# A nanobody against a helix-and-loop surface of a histidine kinase

The surface covered by this nanobody (VHH) consists of two helical segments and a loop of a histidine kinase from an Actinomycetota bacterium. The target sequence may represent just one domain. All structures and binding effects described here are computed, and none is measured.

Target sequence: MLVEPTEPRERIVLECTRVCDRLRTLNSSRLATIADDTHDIAQRILLLDLRLEGRPVRDLPRLGDEVLEAQLRVVVADLLAVAGPNDDAVLAEAADALTDLRKSLP

Starting nanobody: DVQLVESGGGSVQAGGSLRLSCAASGRTSSIRYMAWFRQAPGKEREFVVAIHRKFGFTSYADSVKGRFTISVDNAKDTVYLQMNSLKPEDTAVYYCAATDGFSVYLEDIQYWGLGTQVTVSS

A model of the two together, with the target as the first chain:
Amino acid sequence: MLVEPTEPRERIVLECTRVCDRLRTLNSSRLATIADDTHDIAQRILLLDLRLEGRPVRDLPRLGDEVLEAQLRVVVADLLAVAGPNDDAVLAEAADALTDLRKSLP
Amino acid sequence: DVQLVESGGGSVQAGGSLRLSCAASGRTSSIRYMAWFRQAPGKEREFVVAIHRKFGFTSYADSVKGRFTISVDNAKDTVYLQMNSLKPEDTAVYYCAATDGFSVYLEDIQYWGLGTQVTVSS
Repeated sequence: MLVEPTEPRERIVLECTRVCDRLRTLNSSRLATIADDTHDIAQRILLLDLRLEGRPVRDLPRLGDEVLEAQLRVVVADLLAVAGPNDDAVLAEAADALTDLRKSLP
Repeated sequence: DVQLVESGGGSVQAGGSLRLSCAASGRTSSIRYMAWFRQAPGKEREFVVAIHRKFGFTSYADSVKGRFTISVDNAKDTVYLQMNSLKPEDTAVYYCAATDGFSVYLEDIQYWGLGTQVTVSS
């Protein structure tokens, strides 16, 4: 029996995988129904990463729906690479955002 | 179009609290973010706080973090700003803001309320 992870990094990896696996299976019509929400979550994760880096805020470009999975994977990977031992609260925010997106998927 | 109407402004002593409301009406289903900005006399309008209507994640200006709390009631298309531990520096006209875009930068806000005055005396 698998136990849901409580450690924020493990939660982020699991939830990102779940979201991305589902996004990959949606046809373009169904993807369009969640595309803006997916971009919002990816944009939020980018902002969390930039906050940890102390870098200026920038927008995540809104490109075609077909690249949303790749954009989400990149911002998640960047956040995980930047976060340090004292950043669990920020990582928990990202994990919660991914969980909320997963629950919104068709 | 979207109309935003603020209420709850007033005068209070330093250390006091106020709660602002902003009711949105019209074509509100496309609104993605709601926010509060403020403008003190002789200063430029500045960001205070924003909330994503669906996912509820928030961003606060450093100057208000820990003292101000934004919340949203989507059934009423209304956002609230609870302002605690108020300081004279918080004196300003507070503006409700909304956008269907992807950011809450001042130049990206599409809809503004008329503002409500908050005055904090020492």

On the target, one helical stretch runs from Asp36 to Arg51, the loop includes Val57 to Arg62, and the other helical stretch includes Ala97 to Ser104. Numbering is sequential along each chain and follows no antibody scheme. All mutations are in the nanobody, and each mutant is compared with its parent, the best design up to that point.

## CDR2, CDR3 and CDR1

The first mutant combines Phe57Ala in CDR2 with Phe102Tyr in CDR3. The starting design has no reliable binding pose, so neither phenylalanine has assignable contacts. Predicted affinity decreases, and the starting design remains the parent. The mutant cannot be placed reliably either, which leaves the loss unexplained.

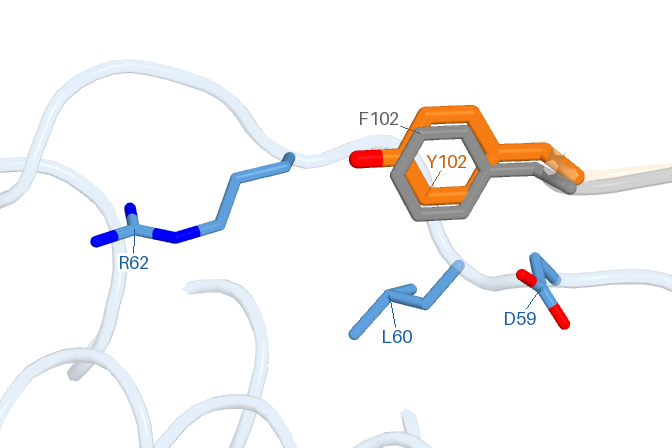
Phe102Tyr near target Asp59, Leu60 and Arg62, with the old side chain in gray, the new one in orange and target residues in blue. The close-ups each come from a single predicted structure, whose polar contacts are dashed; the text follows the consensus of the predictions, so the two can differ.

Phe55Trp+Asp108Asn also alters CDR2 and CDR3, again at positions without defined contacts. Predicted binding is improved, and this mutant becomes the parent. A pose now emerges in which Trp55 lies against target Asp37, Asp40, Ile41 and Asp100 and hydrogen-bonds to Asp40, while Asn108 only grazes target Asp59. The indole offers more surface and a hydrogen-bond donor, and Asn108 removes a negative charge near an acidic residue. Either could account for the gain.

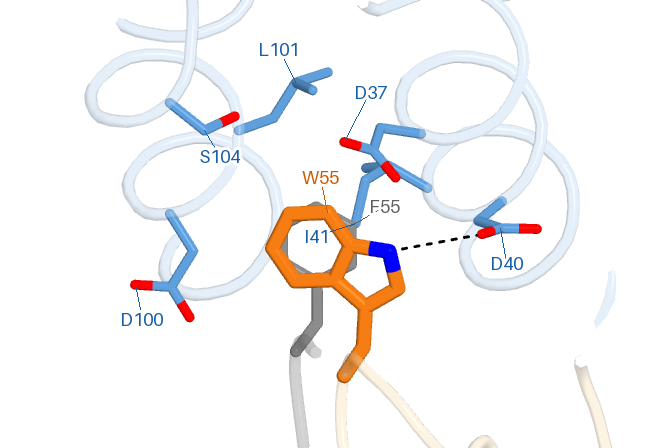
Phe55Trp with target Asp37, Asp40, Ile41, Asp100, Leu101 and Ser104.

In this parent, CDR1 Arg32 forms salt bridges with target Asp36 and Asp40, and Phe102 rests on target Asp36, His39 and Arg62. Arg32Glu+Phe102Tyr is predicted to weaken binding greatly. No dependable pose remains. A glutamate facing two aspartates would be repelled, making the charge reversal the likelier cause.

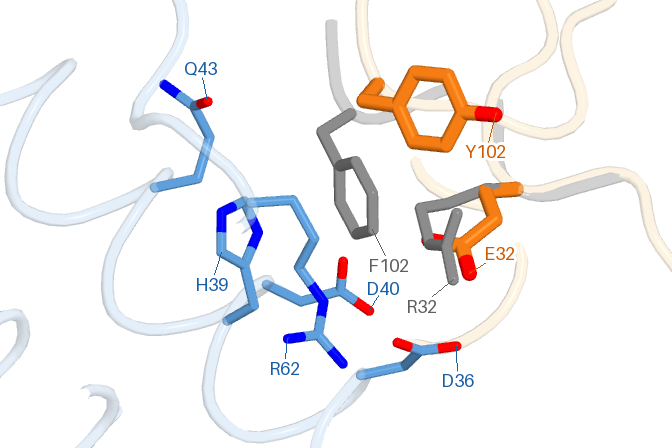
Arg32Glu+Phe102Tyr with target Asp36, His39, Asp40, Gln43 and Arg62.

Arg32Leu+Asn108Lys replaces the same salt-bridging arginine, along with the asparagine at the edge of target Asp59. Predicted affinity decreases sharply, and the pose becomes uncertain. Leucine cannot pair with the aspartates, and a positive charge added in CDR3 apparently does not compensate.

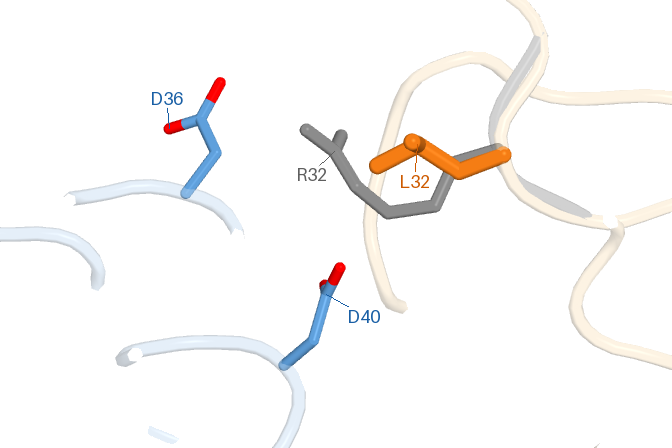
Arg32Leu with target Asp36 and Asp40.

## Around target Arg44 and the loop

Thr58Arg+Asn108Ser changes a CDR2 residue whose backbone hydrogen-bonds to target Arg44, and again removes the light contact of Asn108 with target Asp59. Predicted binding is essentially unchanged, so the parent is kept. Arg58 of the nanobody retains the backbone bond, which needs no particular side chain, and Ser108 makes no persistent contact.

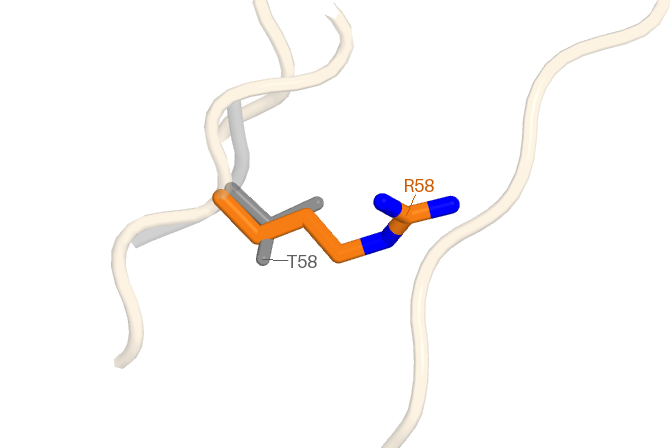
Thr58Arg, with no target residue near enough to be drawn.

In CDR3, Ser103 hydrogen-bonds to target Asp59, while Tyr105 lies against target Val57 and hydrogen-bonds to its backbone. With Ser103Asp+Tyr105Ser, predicted binding is reduced. The mutant has no well-defined pose. Repulsion between the new aspartate and target Asp59 is a plausible cause, although the two mutations are not tested separately.

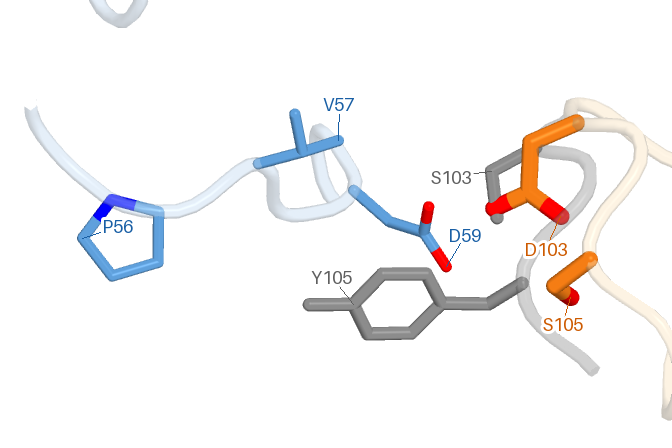
Ser103Asp+Tyr105Ser with target Pro56, Val57 and Asp59.

## The helical face

Arg32Ser+Phe57Glu replaces the arginine paired with target Asp36 and Asp40 and the ring that covers target Ile41, Arg44 and Ala97. Predicted affinity decreases steeply, and the model no longer settles on a pose. Serine cannot supply the salt bridges, and glutamate puts a charge on a partly nonpolar patch, so both probably contribute.

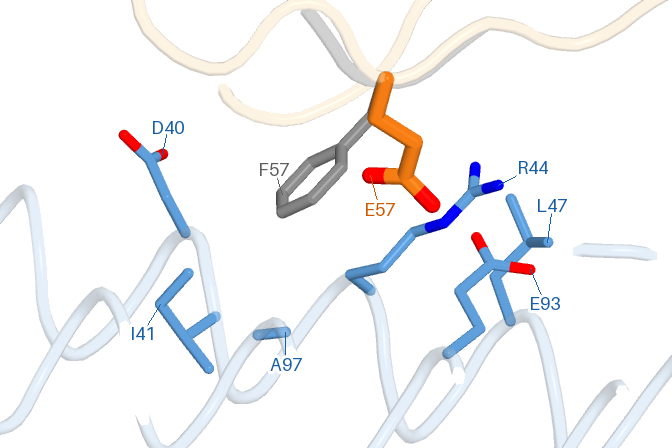
Phe57Glu with target Asp40, Ile41, Arg44, Leu47, Glu93 and Ala97.

Trp55Lys+Phe57Trp changes both CDR2 aromatics, which sit around target Ile41, with Trp55 also bonded to target Asp40. The pair is predicted to weaken binding substantially, and no reliable pose is found. Lysine would suit the nearby aspartates in charge but lacks the broad face of an indole, and tryptophan may be too bulky at position 57.

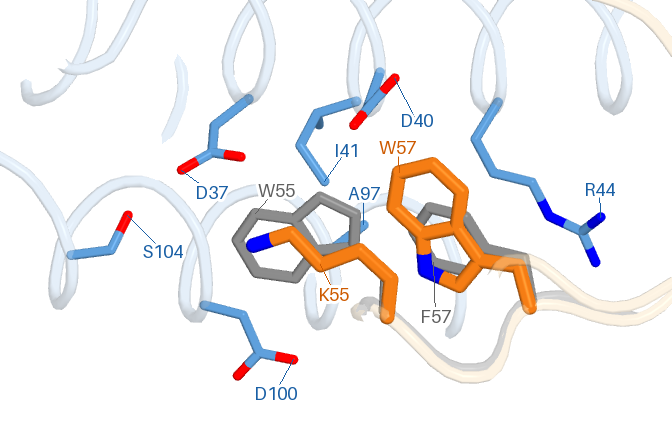
Trp55Lys+Phe57Trp with target Asp37, Asp40, Ile41, Arg44, Ala97, Asp100 and Ser104.

Nearby in CDR2, His52 touches and hydrogen-bonds to target Asp40, and Lys54 lies against target Asp37 in a salt bridge. Predicted binding is strongly reduced for His52Pro+Lys54Tyr, whose placement is uncertain. Proline cannot donate a hydrogen bond and may distort CDR2, while tyrosine gives up the complementary charge.

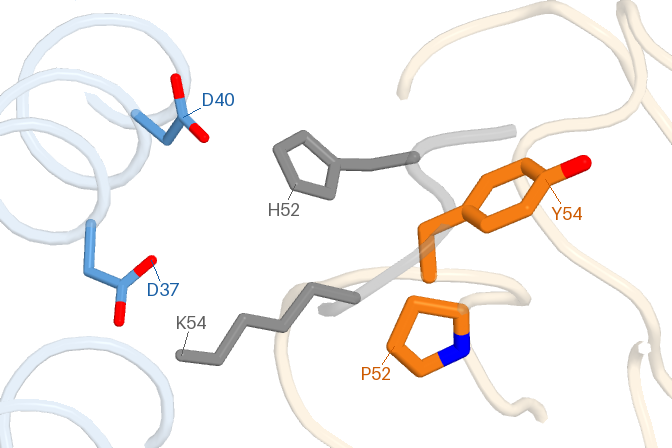
His52Pro+Lys54Tyr with target Asp37 and Asp40.

## CDR3 and its surroundings

Phe102Tyr+Tyr105Ala alters the ring resting on target Asp36, His39 and Arg62 and trims the one bonded to the backbone of target Val57. Predicted affinity increases markedly, and both mutations are carried forward. Tyr102 contacts target His39, Gln43, Asp59 and Arg62, and Ala105 just brushes target Val57. Nanobody Ser59 gains a hydrogen bond to target Arg44, whereas Arg32 loses its bridge to target Asp36, and His52 and Lys54 lose some packing. A smaller residue at 105 may let CDR3 settle better against the loop, though the contacts alone do not explain so large a gain.

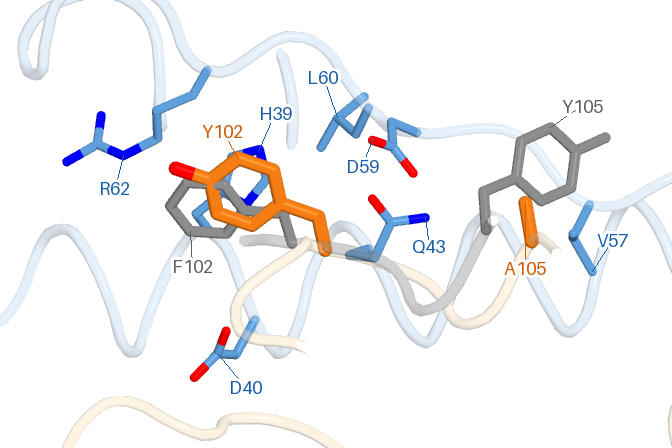
Phe102Tyr+Tyr105Ala with target His39, Asp40, Gln43, Val57, Asp59, Leu60 and Arg62.

His52Asn+Tyr102Phe exchanges a hydrogen-bond partner of target Asp40 and reverts the tyrosine lying on target His39, Gln43, Asp59 and Arg62. This is predicted to strengthen binding, and the mutant becomes the parent. Asn52 keeps the Asp40 bond, and Phe102 returns to target Asp36, His39 and Arg62, with a backbone bond to Gln43. Arg32 regains its bridge to target Asp36, and nanobody Tyr33 now bonds to target Asp40 and Gln43. The smaller asparagine may leave room for this network. The hydroxyl at 102 appears dispensable, which suggests that Ala105 mattered in the preceding gain.

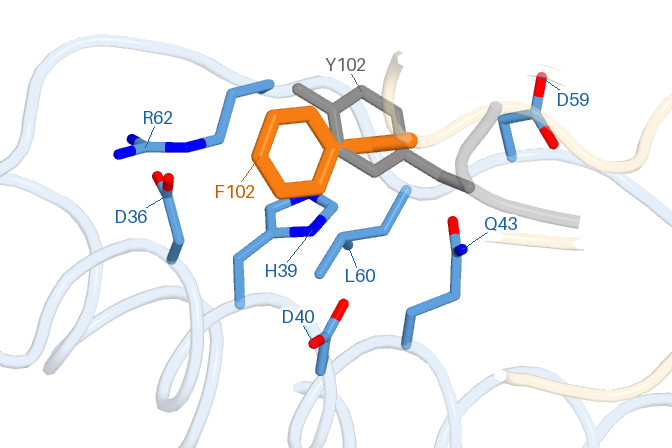
Tyr102Phe with target Asp36, His39, Asp40, Gln43, Asp59, Leu60 and Arg62.

Thr99Ser removes a methyl group from a CDR3 residue with no lasting target contact. Predicted binding is improved, and the mutation is retained. Ser99 makes no steady contact either, but Arg32 gains a salt bridge to target Asp37. The effect is presumably indirect, perhaps through the way CDR3 sits against CDR1.

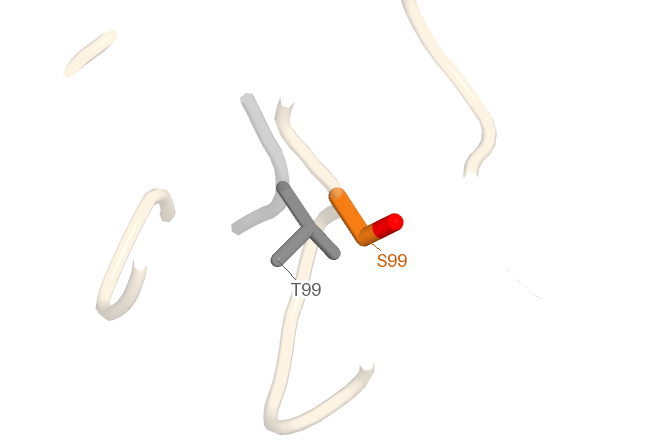
Thr99Ser, with no target residue within drawing range.

Gly101Ile+Leu106Pro changes two other CDR3 residues that make no persistent contact. Predicted affinity decreases greatly. Neither new residue engages the target steadily, yet the pose shifts: Phe102 leaves target Asp36 and His39, and Tyr33 loses its bond to target Gln43. Replacing a flexible glycine and introducing a proline both restrict the backbone, probably reshaping CDR3.

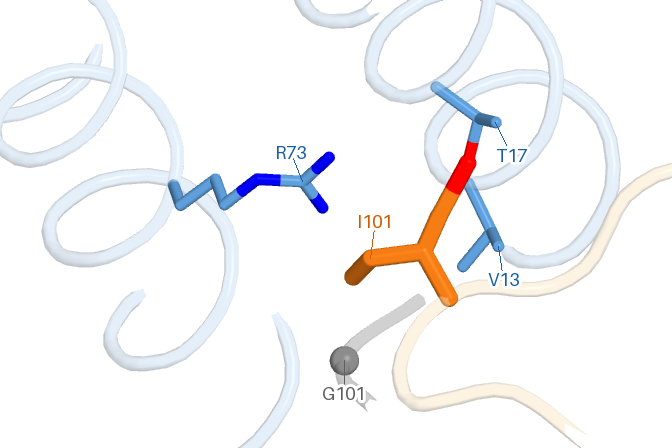
Gly101Ile with target Val13, Thr17 and Arg73, the parent superposed on the mutant.

## Contacts spanning helix and loop

Arg32 now touches target Asp36 and bridges to Asp37 and Asp40, while Ser103 still bonds to target Asp59. Arg32Lys+Ser103Gln is predicted to weaken binding. Lys32 bridges only to Asp40, and Gln103 touches Asp59 without a hydrogen bond. Phe102 trades target Asp36 for Asp59, Tyr33 loses its Asp40 bond, and nanobody Val104 leaves target Val57. Lysine preserves the charge but probably cannot span several carboxylates as a guanidinium group does.

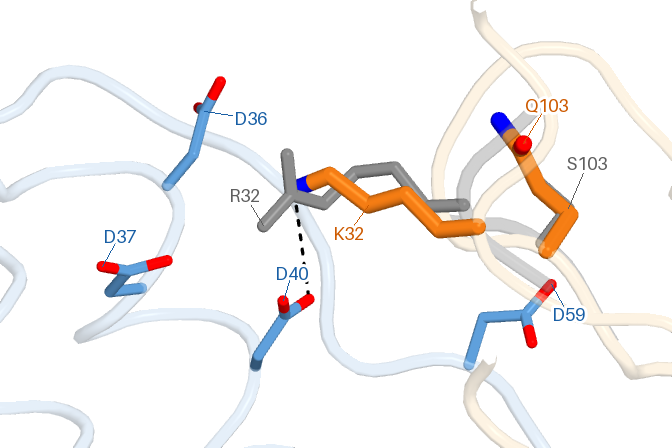
Arg32Lys+Ser103Gln with target Asp36, Asp37, Asp40 and Asp59.

Thr58Ala+Ala105Arg changes two residues that hydrogen-bond through their backbones, Thr58 to target Arg44 and Ala105 to target Asp59. Ala105 also lies against target Arg58. Predicted binding is greatly reduced. Ala58 keeps its bond, while Arg105 bonds to the backbone of target Val57 and merely touches Asp59. Arg32 gains a bond to the backbone of target Asp36 but loses its Asp37 bridge, and Tyr33 loses both hydrogen bonds. A long, positive side chain beside target Arg58 is the likelier source of the disruption.

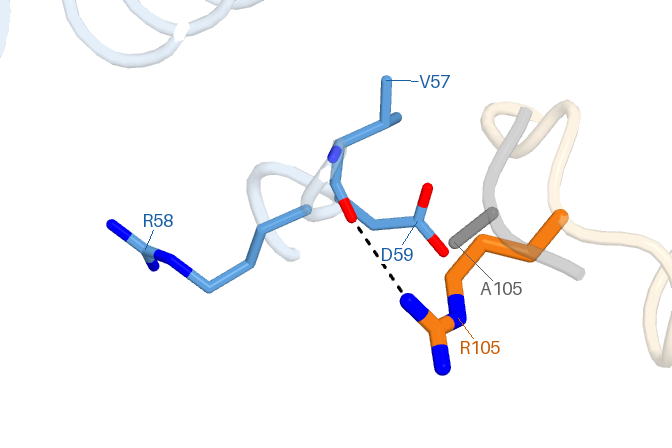
Ala105Arg with target Val57, Arg58 and Asp59.

Phe57Ile+Phe102Leu substitutes aliphatic side chains for two rings, one covering target Ile41, Arg44 and Ala97 and the other target Asp36, His39, Asp40 and Arg62. Predicted affinity decreases sharply, and the pose is no longer well defined. Hydrophobicity alone seems insufficient in at least one position, perhaps because flat rings fit better against arginine and histidine.

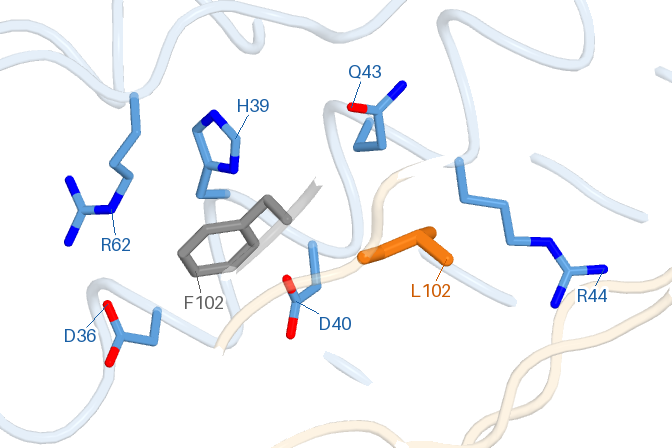
Phe102Leu with target Asp36, His39, Asp40, Gln43, Arg44 and Arg62.

Tyr33Phe+Ser103Leu removes the hydroxyls that bond to target Asp40 and Gln43, and to target Asp59, respectively. Predicted binding is reduced by a wide margin. Phe33 and Leu103 only touch Asp40 and Asp59. Asn52 and Trp55 also lose their Asp40 bonds, although Phe102 gains a backbone bond to it and contacts with target Gln43 and Arg44. The Tyr33 hydroxyl may organize the donors around Asp40, and leucine is probably a poor neighbor for a carboxylate.

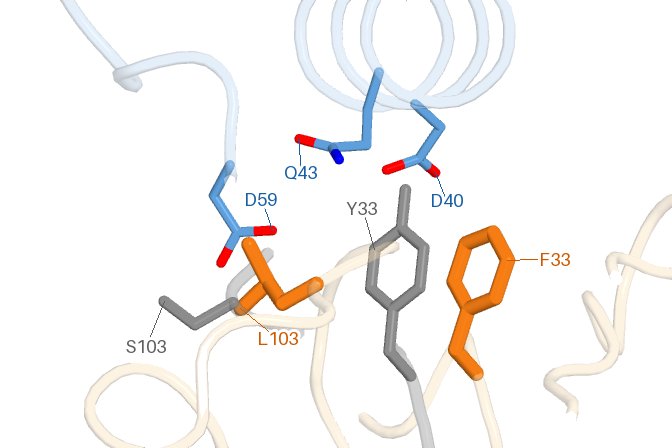
Tyr33Phe+Ser103Leu with target Asp40, Gln43 and Asp59.

Ser59Asn+Ser103Asn enlarges a CDR2 serine that skims target Arg44 and Leu47 and the CDR3 serine bonded to target Asp59. Predicted affinity stays about the same, and the parent is kept. Asn59 rests on target Leu47, and Asn103 touches Asp59 without the hydrogen bond. Ala105 gains contact with target Val57 as Val104 loses it, and Tyr33 loses its bond to target Gln43. These small gains and losses may offset one another.

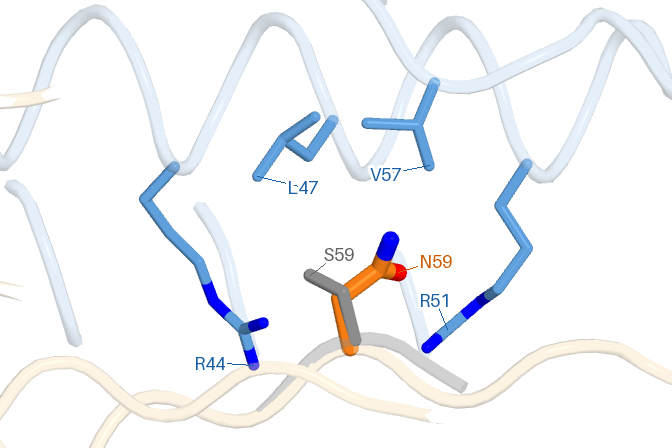
Ser59Asn with target Arg44, Leu47, Arg51 and Val57.

## The resulting interface

The best design is the Thr99Ser mutant, which carries His52Asn+Phe55Trp+Thr99Ser+Tyr105Ala+Asp108Asn relative to the start. Its predicted affinity is far higher than that of the starting design, and its interface is modelled with confidence.

Final nanobody: DVQLVESGGGSVQAGGSLRLSCAASGRTSSIRYMAWFRQAPGKEREFVVAINRKWGFTSYADSVKGRFTISVDNAKDTVYLQMNSLKPEDTAVYYCAASDGFSVALENIQYWGLGTQVTVSS

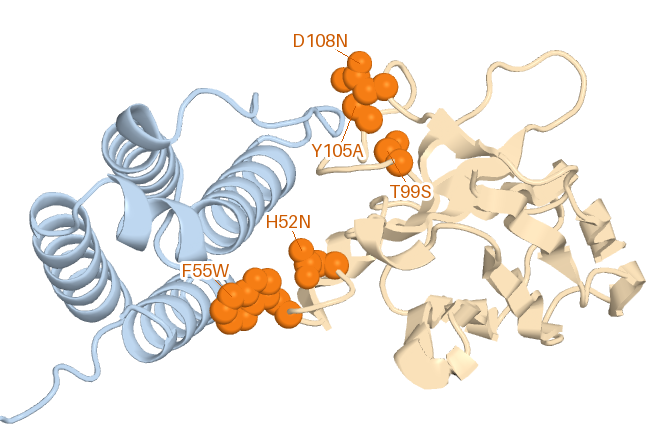
The final complex, with the target in pale blue, the nanobody in pale orange and the side chains that differ from the start as orange spheres.

The predictions favor positive charges and hydrogen-bond donors facing target Asp36, Asp37 and Asp40. Nanobody Arg32 reaches all three, Lys54 pairs with Asp37, and Tyr33, Asn52 and Trp55 converge on Asp40. They also favor aromatic rings along the helices: Trp55 and Phe57 around target Ile41, and Phe102 against target His39 and Arg62.

At the target loop, small, uncharged side chains are favored. Nanobody Ser103 and Asn108 and the backbones of Val104 and Ala105 all hydrogen-bond to target Asp59. Serine is preferred to threonine at nanobody position 99, while positions 58 and 59 appear tolerant.

The predictions argue against replacing Arg32, stripping the Tyr33 hydroxyl, removing the aromatic rings, placing acidic residues beside the target's aspartates, putting arginine at 105, or restricting the CDR backbones. Because these changes were tested in pairs, their individual contributions remain inferences.